# Editing a minibinder against a HEPN domain-containing protein

The target was a HEPN domain-containing protein from the TACK group of archaea, possibly a single domain of the full protein.

Target sequence: MSKEHIKRWLTKAHENLRVAESATREGFYSAACFHSQQAAELALKGLILHKLGIQQLTHSLTELAERVSEVEQLSLPSLEDLRWLQDRYLQARYPNARLSEYSRDEAERALRIAKKVLEEVAERVR

Starting minibinder, 72 residues: HNKSLALLEAIAQELFKLFDQVEELAGKRMTYENVKSFADDLREEHGLDDEEEFETVVDMVYQKLQEAAANQ

The predicted pose of the binder on its target:
Amino acid sequence: MSKEHIKRWLTKAHENLRVAESATREGFYSAACFHSQQAAELALKGLILHKLGIQQLTHSLTELAERVSEVEQLSLPSLEDLRWLQDRYLQARYPNARLSEYSRDEAERALRIAKKVLEEVAERVR
Amino acid sequence: HNKSLALLEAIAQELFKLFDQVEELAGKRMTYENVKSFADDLREEHGLDDEEEFETVVDMVYQKLQEAAANQ
């Protein structure tokens, strides 16, 4: 699979990460969690497409991480951290799923998880 | 060399789509300073090294967000 395809996926992943950084700094915490999850999802999907030639349709970070682990040795965040992040994505996407305000601590945690995922994926395409 | 107005508008449209989603997800409007801060994190990616071009794009994005809100 060409490196050009995974670079496009990583470009979109990094765009989401930068939006998440700004959102965390500027107090848009639900958006920070949403875009952090999107950054991680896009990076993992890009790597799977690159290594296996298979397009993943899921938004589940845990499923994507398990699929990647079958073909790569990555130091990904724990499945607990990944599940935590994907729940924040679902809560942000469906406003009635959560009534409480998002916090800066949640946004910062989401950002750290996403950064680790992107770092690990980027190392596998250099 | 300087980017054309059409290219700056295209960049502004792409940033507008991102920031409009941020507003929707958070349930609140961005201030001008929020738009500038978000755009600053994305300026290298869009080749907006020139300060006047960057400020033009920020102004365009802010205007697009205000217009979108007025039409809701």

The site was mostly helical. It included the target's charged E15, R18 and E26, its nonpolar V19, A23, A31, F34 and A92, and a loop carrying G27 and F28. The starting binder met this surface with its first two helices and the loop between them. All structures and binding effects described here were computed, and none was measured.

1. The first variant made three edits in helix 2: N to D at position 34, S to A at position 37 and F to W at position 38. Predicted binding was far weaker than for the starting design. Binder N34 and S37 had hydrogen-bonded to target E26, while F38 lay against target S22, A23, E26 and F28. The binder now adopted a different pose, with no stable partner for D34 or A37 and with W38 against target Y94. No single edit could be blamed, and the starting design remained the running best.

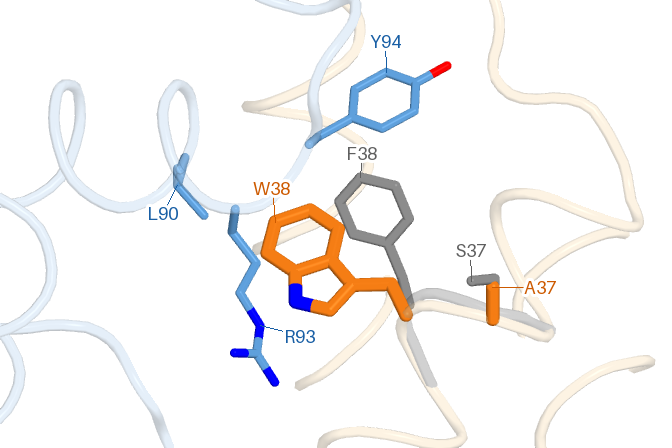
F to W at position 38 and S to A at position 37 near target L90, R93 and Y94, with the old binder overlaid on the new pose, old side chains gray, new ones orange and target residues blue. Throughout, dashed lines are the polar contacts of just the one model drawn; the discussion ignores those that don't recur across predictions.

2. Changing E to I at position 45, in helix 2, gave a variant superior by the score. The glutamate's salt bridge with target R18 gave way to isoleucine packing against target H14 and E15. Elsewhere, binder Q21 reached target F34, binder F38 reached target V19, and binder H46 hydrogen-bonded to target E15. Added packing, with less negative charge near that glutamate, may have outweighed the lost salt bridge. This became the running best.

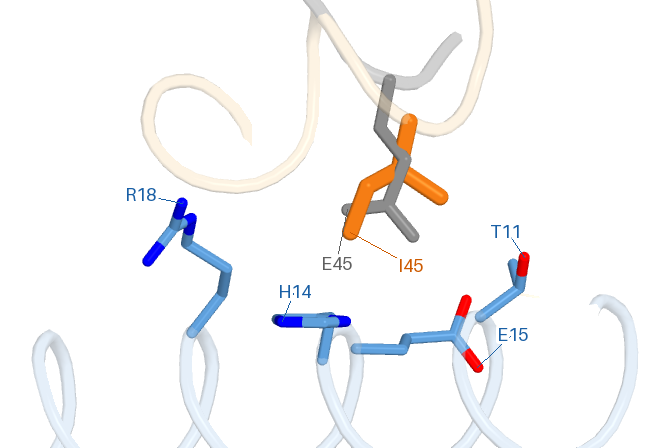
E to I at position 45, with target T11, H14, E15 and R18.

3. The next variant combined L to Y at position 18, N to Q at position 34 and S to R at position 37. Its predicted binding was stronger. In helix 1, L18 had only rested against target E15, whereas Y18 also hydrogen-bonded to it and reached target V19 and H35. In helix 2, Q34 preserved the contacts with target E26 and F28, and R37 exchanged hydrogen bonds to target R25 and E26 for a salt bridge with E26. Both the larger ring and the charge pairing plausibly helped, though neither was isolated. All three edits were carried forward.

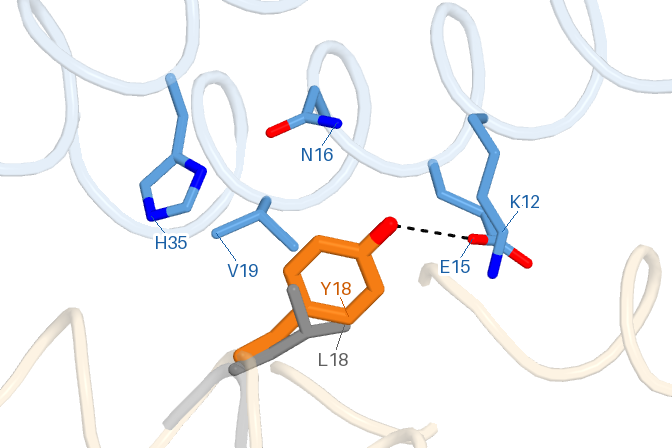
L to Y at position 18, with target E15, V19 and H35.

4. An edit of F to M at position 38 was inferior by the score and was dropped. Methionine touched target S22, A23, E26 and F28, just as phenylalanine had. Binder D41 gained packing with target S22, but binder K28 lost its hydrogen bond to the target G27 backbone, and binder L42 and H46 lost contacts with target E15. A flexible chain may have supported the surrounding interface less well than a rigid ring.

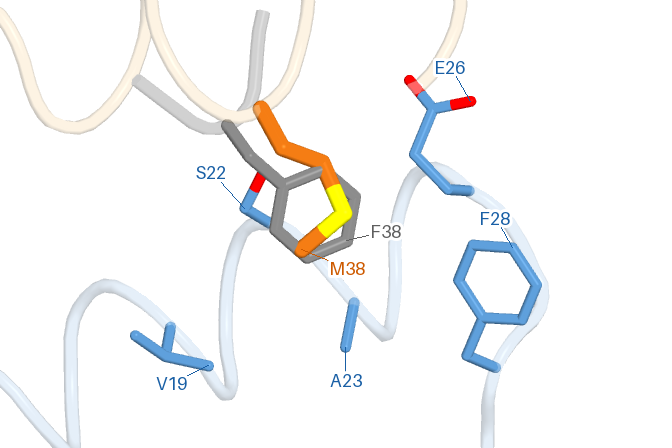
F to M at position 38, with target S22, A23, E26 and F28.

5. Together, Y to V at position 18, K to A at position 28 and L to S at position 42 made predicted binding much weaker. Binder V18 retained target V19 but not E15 or H35. In the binder's loop, A28 gave up the lysine's contacts with target G27 and F28, and M30 also parted from F28. Binder S42 only grazed target R18, where leucine had lain against E15 and R18. Shortening three side chains probably removed too much contact surface, and the running best stood.

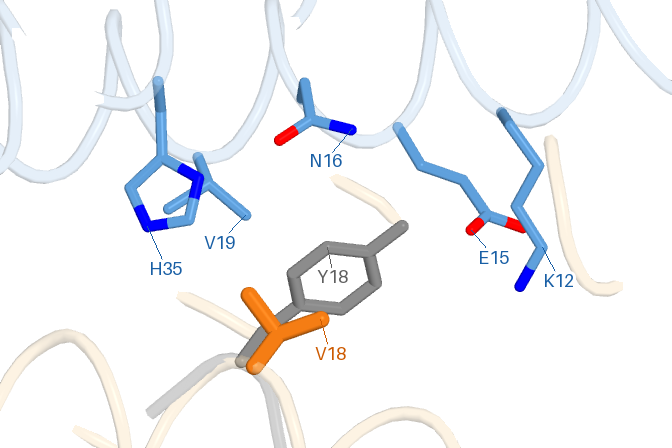
Y to V at position 18, with target E15, V19 and H35.

6. With F to I at position 38, the variant was far inferior by the score. Isoleucine still met target S22 and E26 but no longer A23 or F28, and binder K28 lost its hydrogen bond to target G27. The shorter, branched side chain apparently could not span the patch covered by the ring, despite being hydrophobic. Phenylalanine stayed.

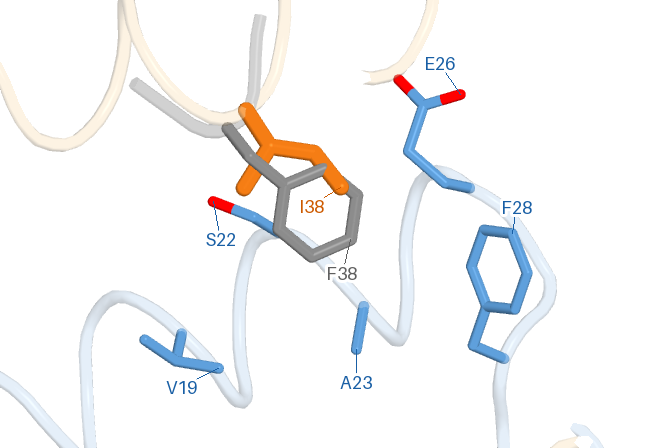
F to I at position 38, with target S22, A23, E26 and F28.

7. A variant with Y to R at position 18, K to R at position 28 and F to L at position 38 had far weaker predicted binding. Binder R18 formed a salt bridge with target E15, and R28 kept the lysine's contacts. However, L38 fell short of target A23 and F28, binder E14 lost its salt bridge with target K12, and binder L42 and H46 lost contacts with target E15. The new charge pair evidently did not compensate for the other changes, and none of the edits was kept.

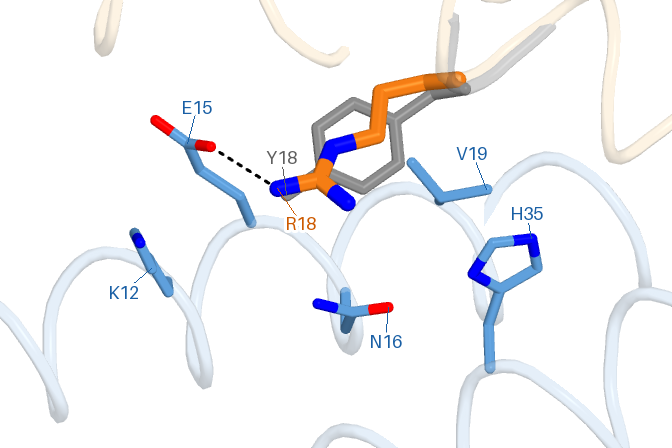
Y to R at position 18, with target K12, E15, V19 and H35.

8. On its own, Y to N at position 18 was greatly inferior by the score. Asparagine touched target V19 but lost the hydrogen bond to E15 and the packing against E15 and H35. Although an amide can donate hydrogen bonds, this one probably lacked the reach and surface of tyrosine, which was retained.

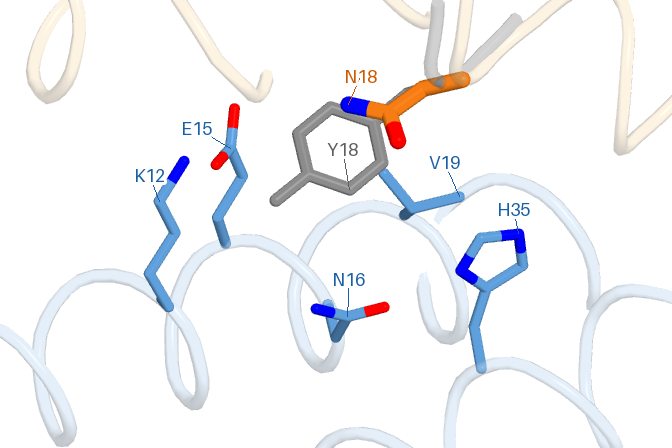
Y to N at position 18, with target E15, V19 and H35.

9. Editing Q to E at position 21, in helix 1, left predicted binding about the same. Both side chains lay against target F34, suggesting that their shared shape mattered more than their charge. The running best kept glutamine.

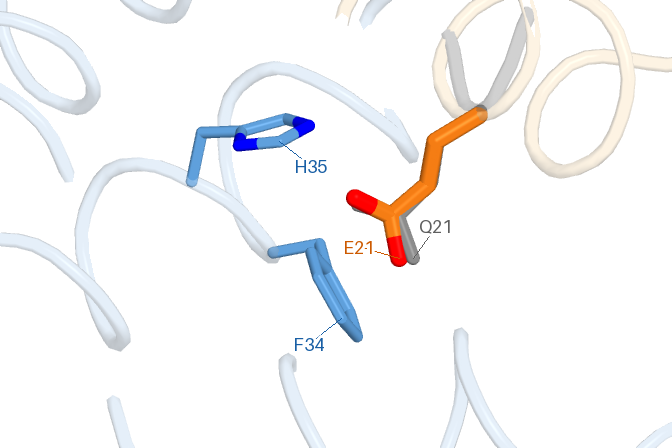
Q to E at position 21, with target F34 and H35.

10. The edits L to F at position 25, Q to M at position 34 and I to L at position 45 produced a variant far inferior by the score. In helix 1, F25 kept leucine's backbone hydrogen bond to target S30 and its packing with A31, F34 and A92. Binder M34 stayed against target F28 but lost the hydrogen bond to E26, while L45 added contact with target R18. Binder K28 also lost its bond to target G27. The missing hydrogen bonds may have contributed, but the contacts did not fully explain so large a drop. The variant was discarded.

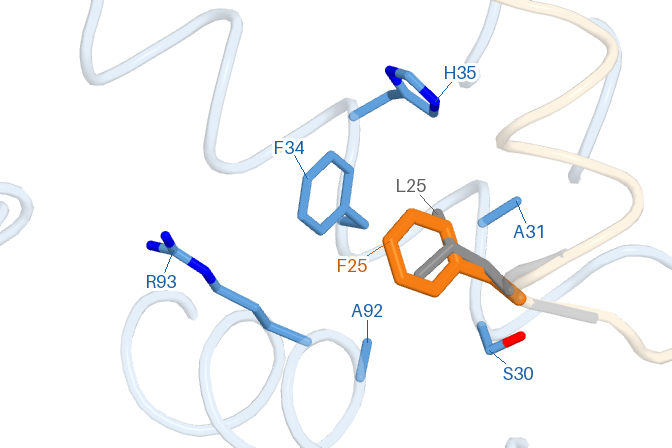
L to F at position 25, with target S30, A31, F34 and A92.

11. After L to F at position 25, M to Q at position 30 and F to L at position 38, predicted binding was much weaker. The binder could not be placed reliably, so its new contacts were unknown. Previously, binder M30 and F38 had both touched target F28, and L25 had covered target A31, F34 and A92. Disturbing both nonpolar patches may have been too much. The running best was unchanged.

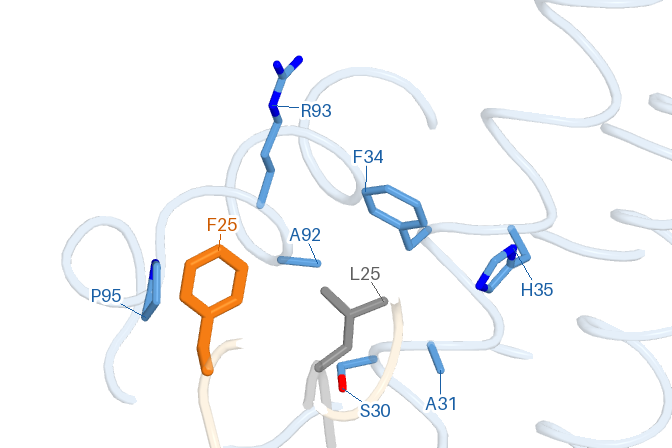
L to F at position 25, overlaid on the earlier design's pose, with target S30, A31, F34 and A92.

12. The single edit L to R at position 25 proved far inferior by the score and was not kept. No dependable pose emerged. Leucine had sat among target A31, F34 and A92, a nonpolar setting that would probably offer a long, charged arginine little in return for shedding its water.

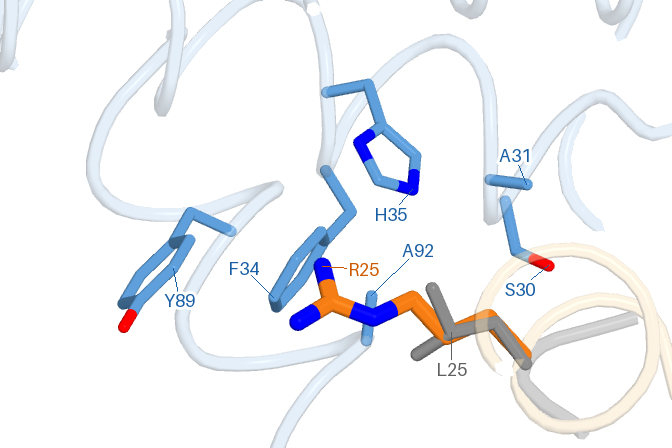
L to R at position 25, overlaid on the earlier design's pose, with target A31, F34, Y89 and A92.

13. Combining K to R at position 28, D to G at position 41 and H to Y at position 46 made predicted binding stronger. Binder R28 kept the contacts with target G27 and F28 and added a hydrogen bond to the E26 backbone, as suits arginine's multiple donors. In helix 2, G41 gave up aspartate's hydrogen bond to target S22 and salt bridge with R25, but its backbone bonded to target R18. Binder Y46 preserved histidine's hydrogen bond to target E15 and also packed against it. The contributions could not be separated, and all three edits entered the running best.

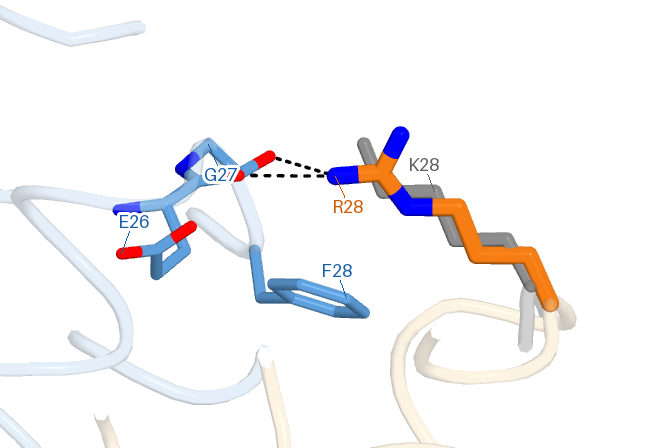
K to R at position 28, with target E26, G27 and F28.

14. On this new background, Q to E at position 21 was roughly level by the score. Contact with target F34 again persisted, with no apparent advantage from the negative charge, so glutamine remained.

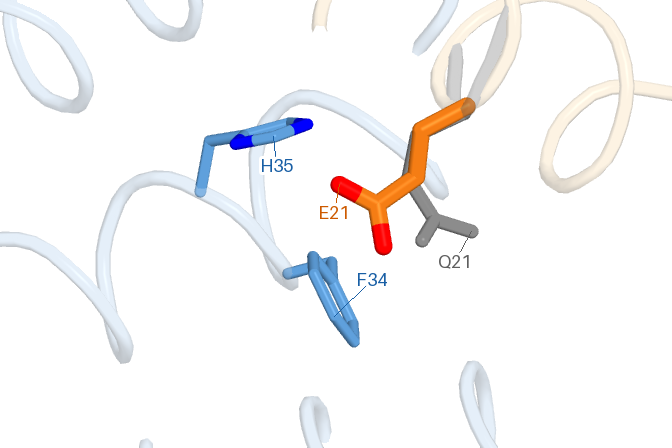
Q to E at position 21, with target F34 and H35.

15. A variant carrying R to K at position 28, M to R at position 30 and F to L at position 38 showed far weaker predicted binding. Its placement was too uncertain to assign contacts. All three replaced residues had rested against target F28, so the edits may have broken up the cluster around that ring. None was carried forward.

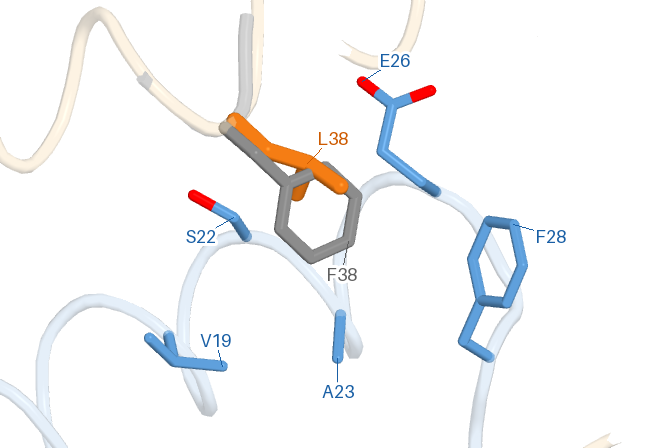
F to L at position 38, overlaid on the earlier design's pose, with target S22, A23, E26 and F28.

16. With L to V at position 25, A to K at position 26 and R to K at position 37, the variant was greatly inferior by the score and was set aside. It had no reliable pose to interpret. Valine may have underfilled the patch at target A31, F34 and A92, while K26 put bulk and charge where alanine had met target F28. Whether K37 could keep arginine's salt bridge with target E26 was unknown.

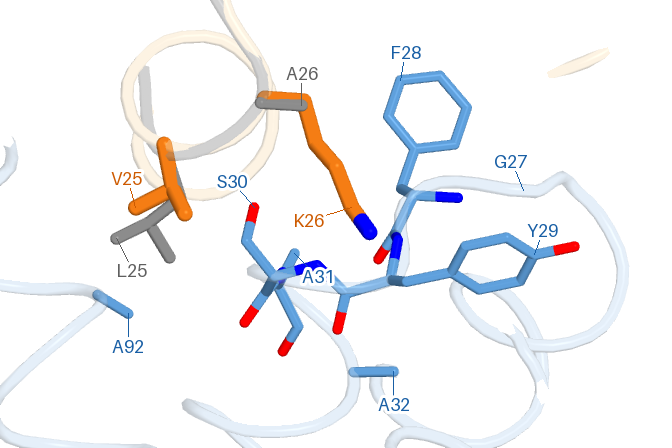
L to V at position 25 and A to K at position 26, overlaid on the earlier design's pose, with target F28, S30, A31 and A92.

The overall best was variant 13, whose predicted binding was far stronger than the starting design's and whose interface was modelled with confidence. It differed from the start by carrying Y18, R28, Q34, R37, G41, I45 and Y46.

Final sequence: HNKSLALLEAIAQELFKYFDQVEELAGRRMTYEQVKRFADGLREIYGLDDEEEFETVVDMVYQKLQEAAANQ

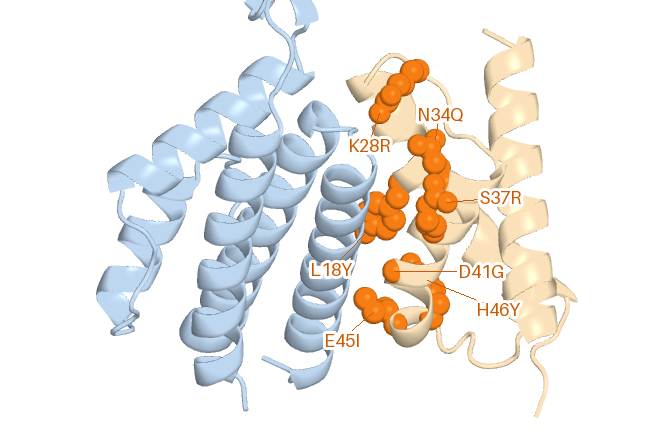
The whole final complex, with the target pale blue, the binder pale orange and side chains that differ from the start as orange spheres.

The predictions favored a binder with closely fitted nonpolar side chains: phenylalanine at position 38 across target S22, A23, E26 and F28, and leucine at position 25 against target A31, F34 and A92. Binder V22, A26 and M30 added packing around target F28, though none was tested alone. Near target E15, single edits supported tyrosine at position 18, offering both a ring and a hydrogen bond, and isoleucine rather than glutamate at position 45.

Other preferences appeared only in combinations: hydrogen-bond donors R28 and Q34 and positively charged R37 around target E26, glycine at position 41 beside target R18, and tyrosine at position 46 against target E15. Position 21 accepted glutamine or glutamate. The predictions argued against short side chains at position 18, arginine at position 25 and nonaromatic replacements at position 38, even hydrophobic ones.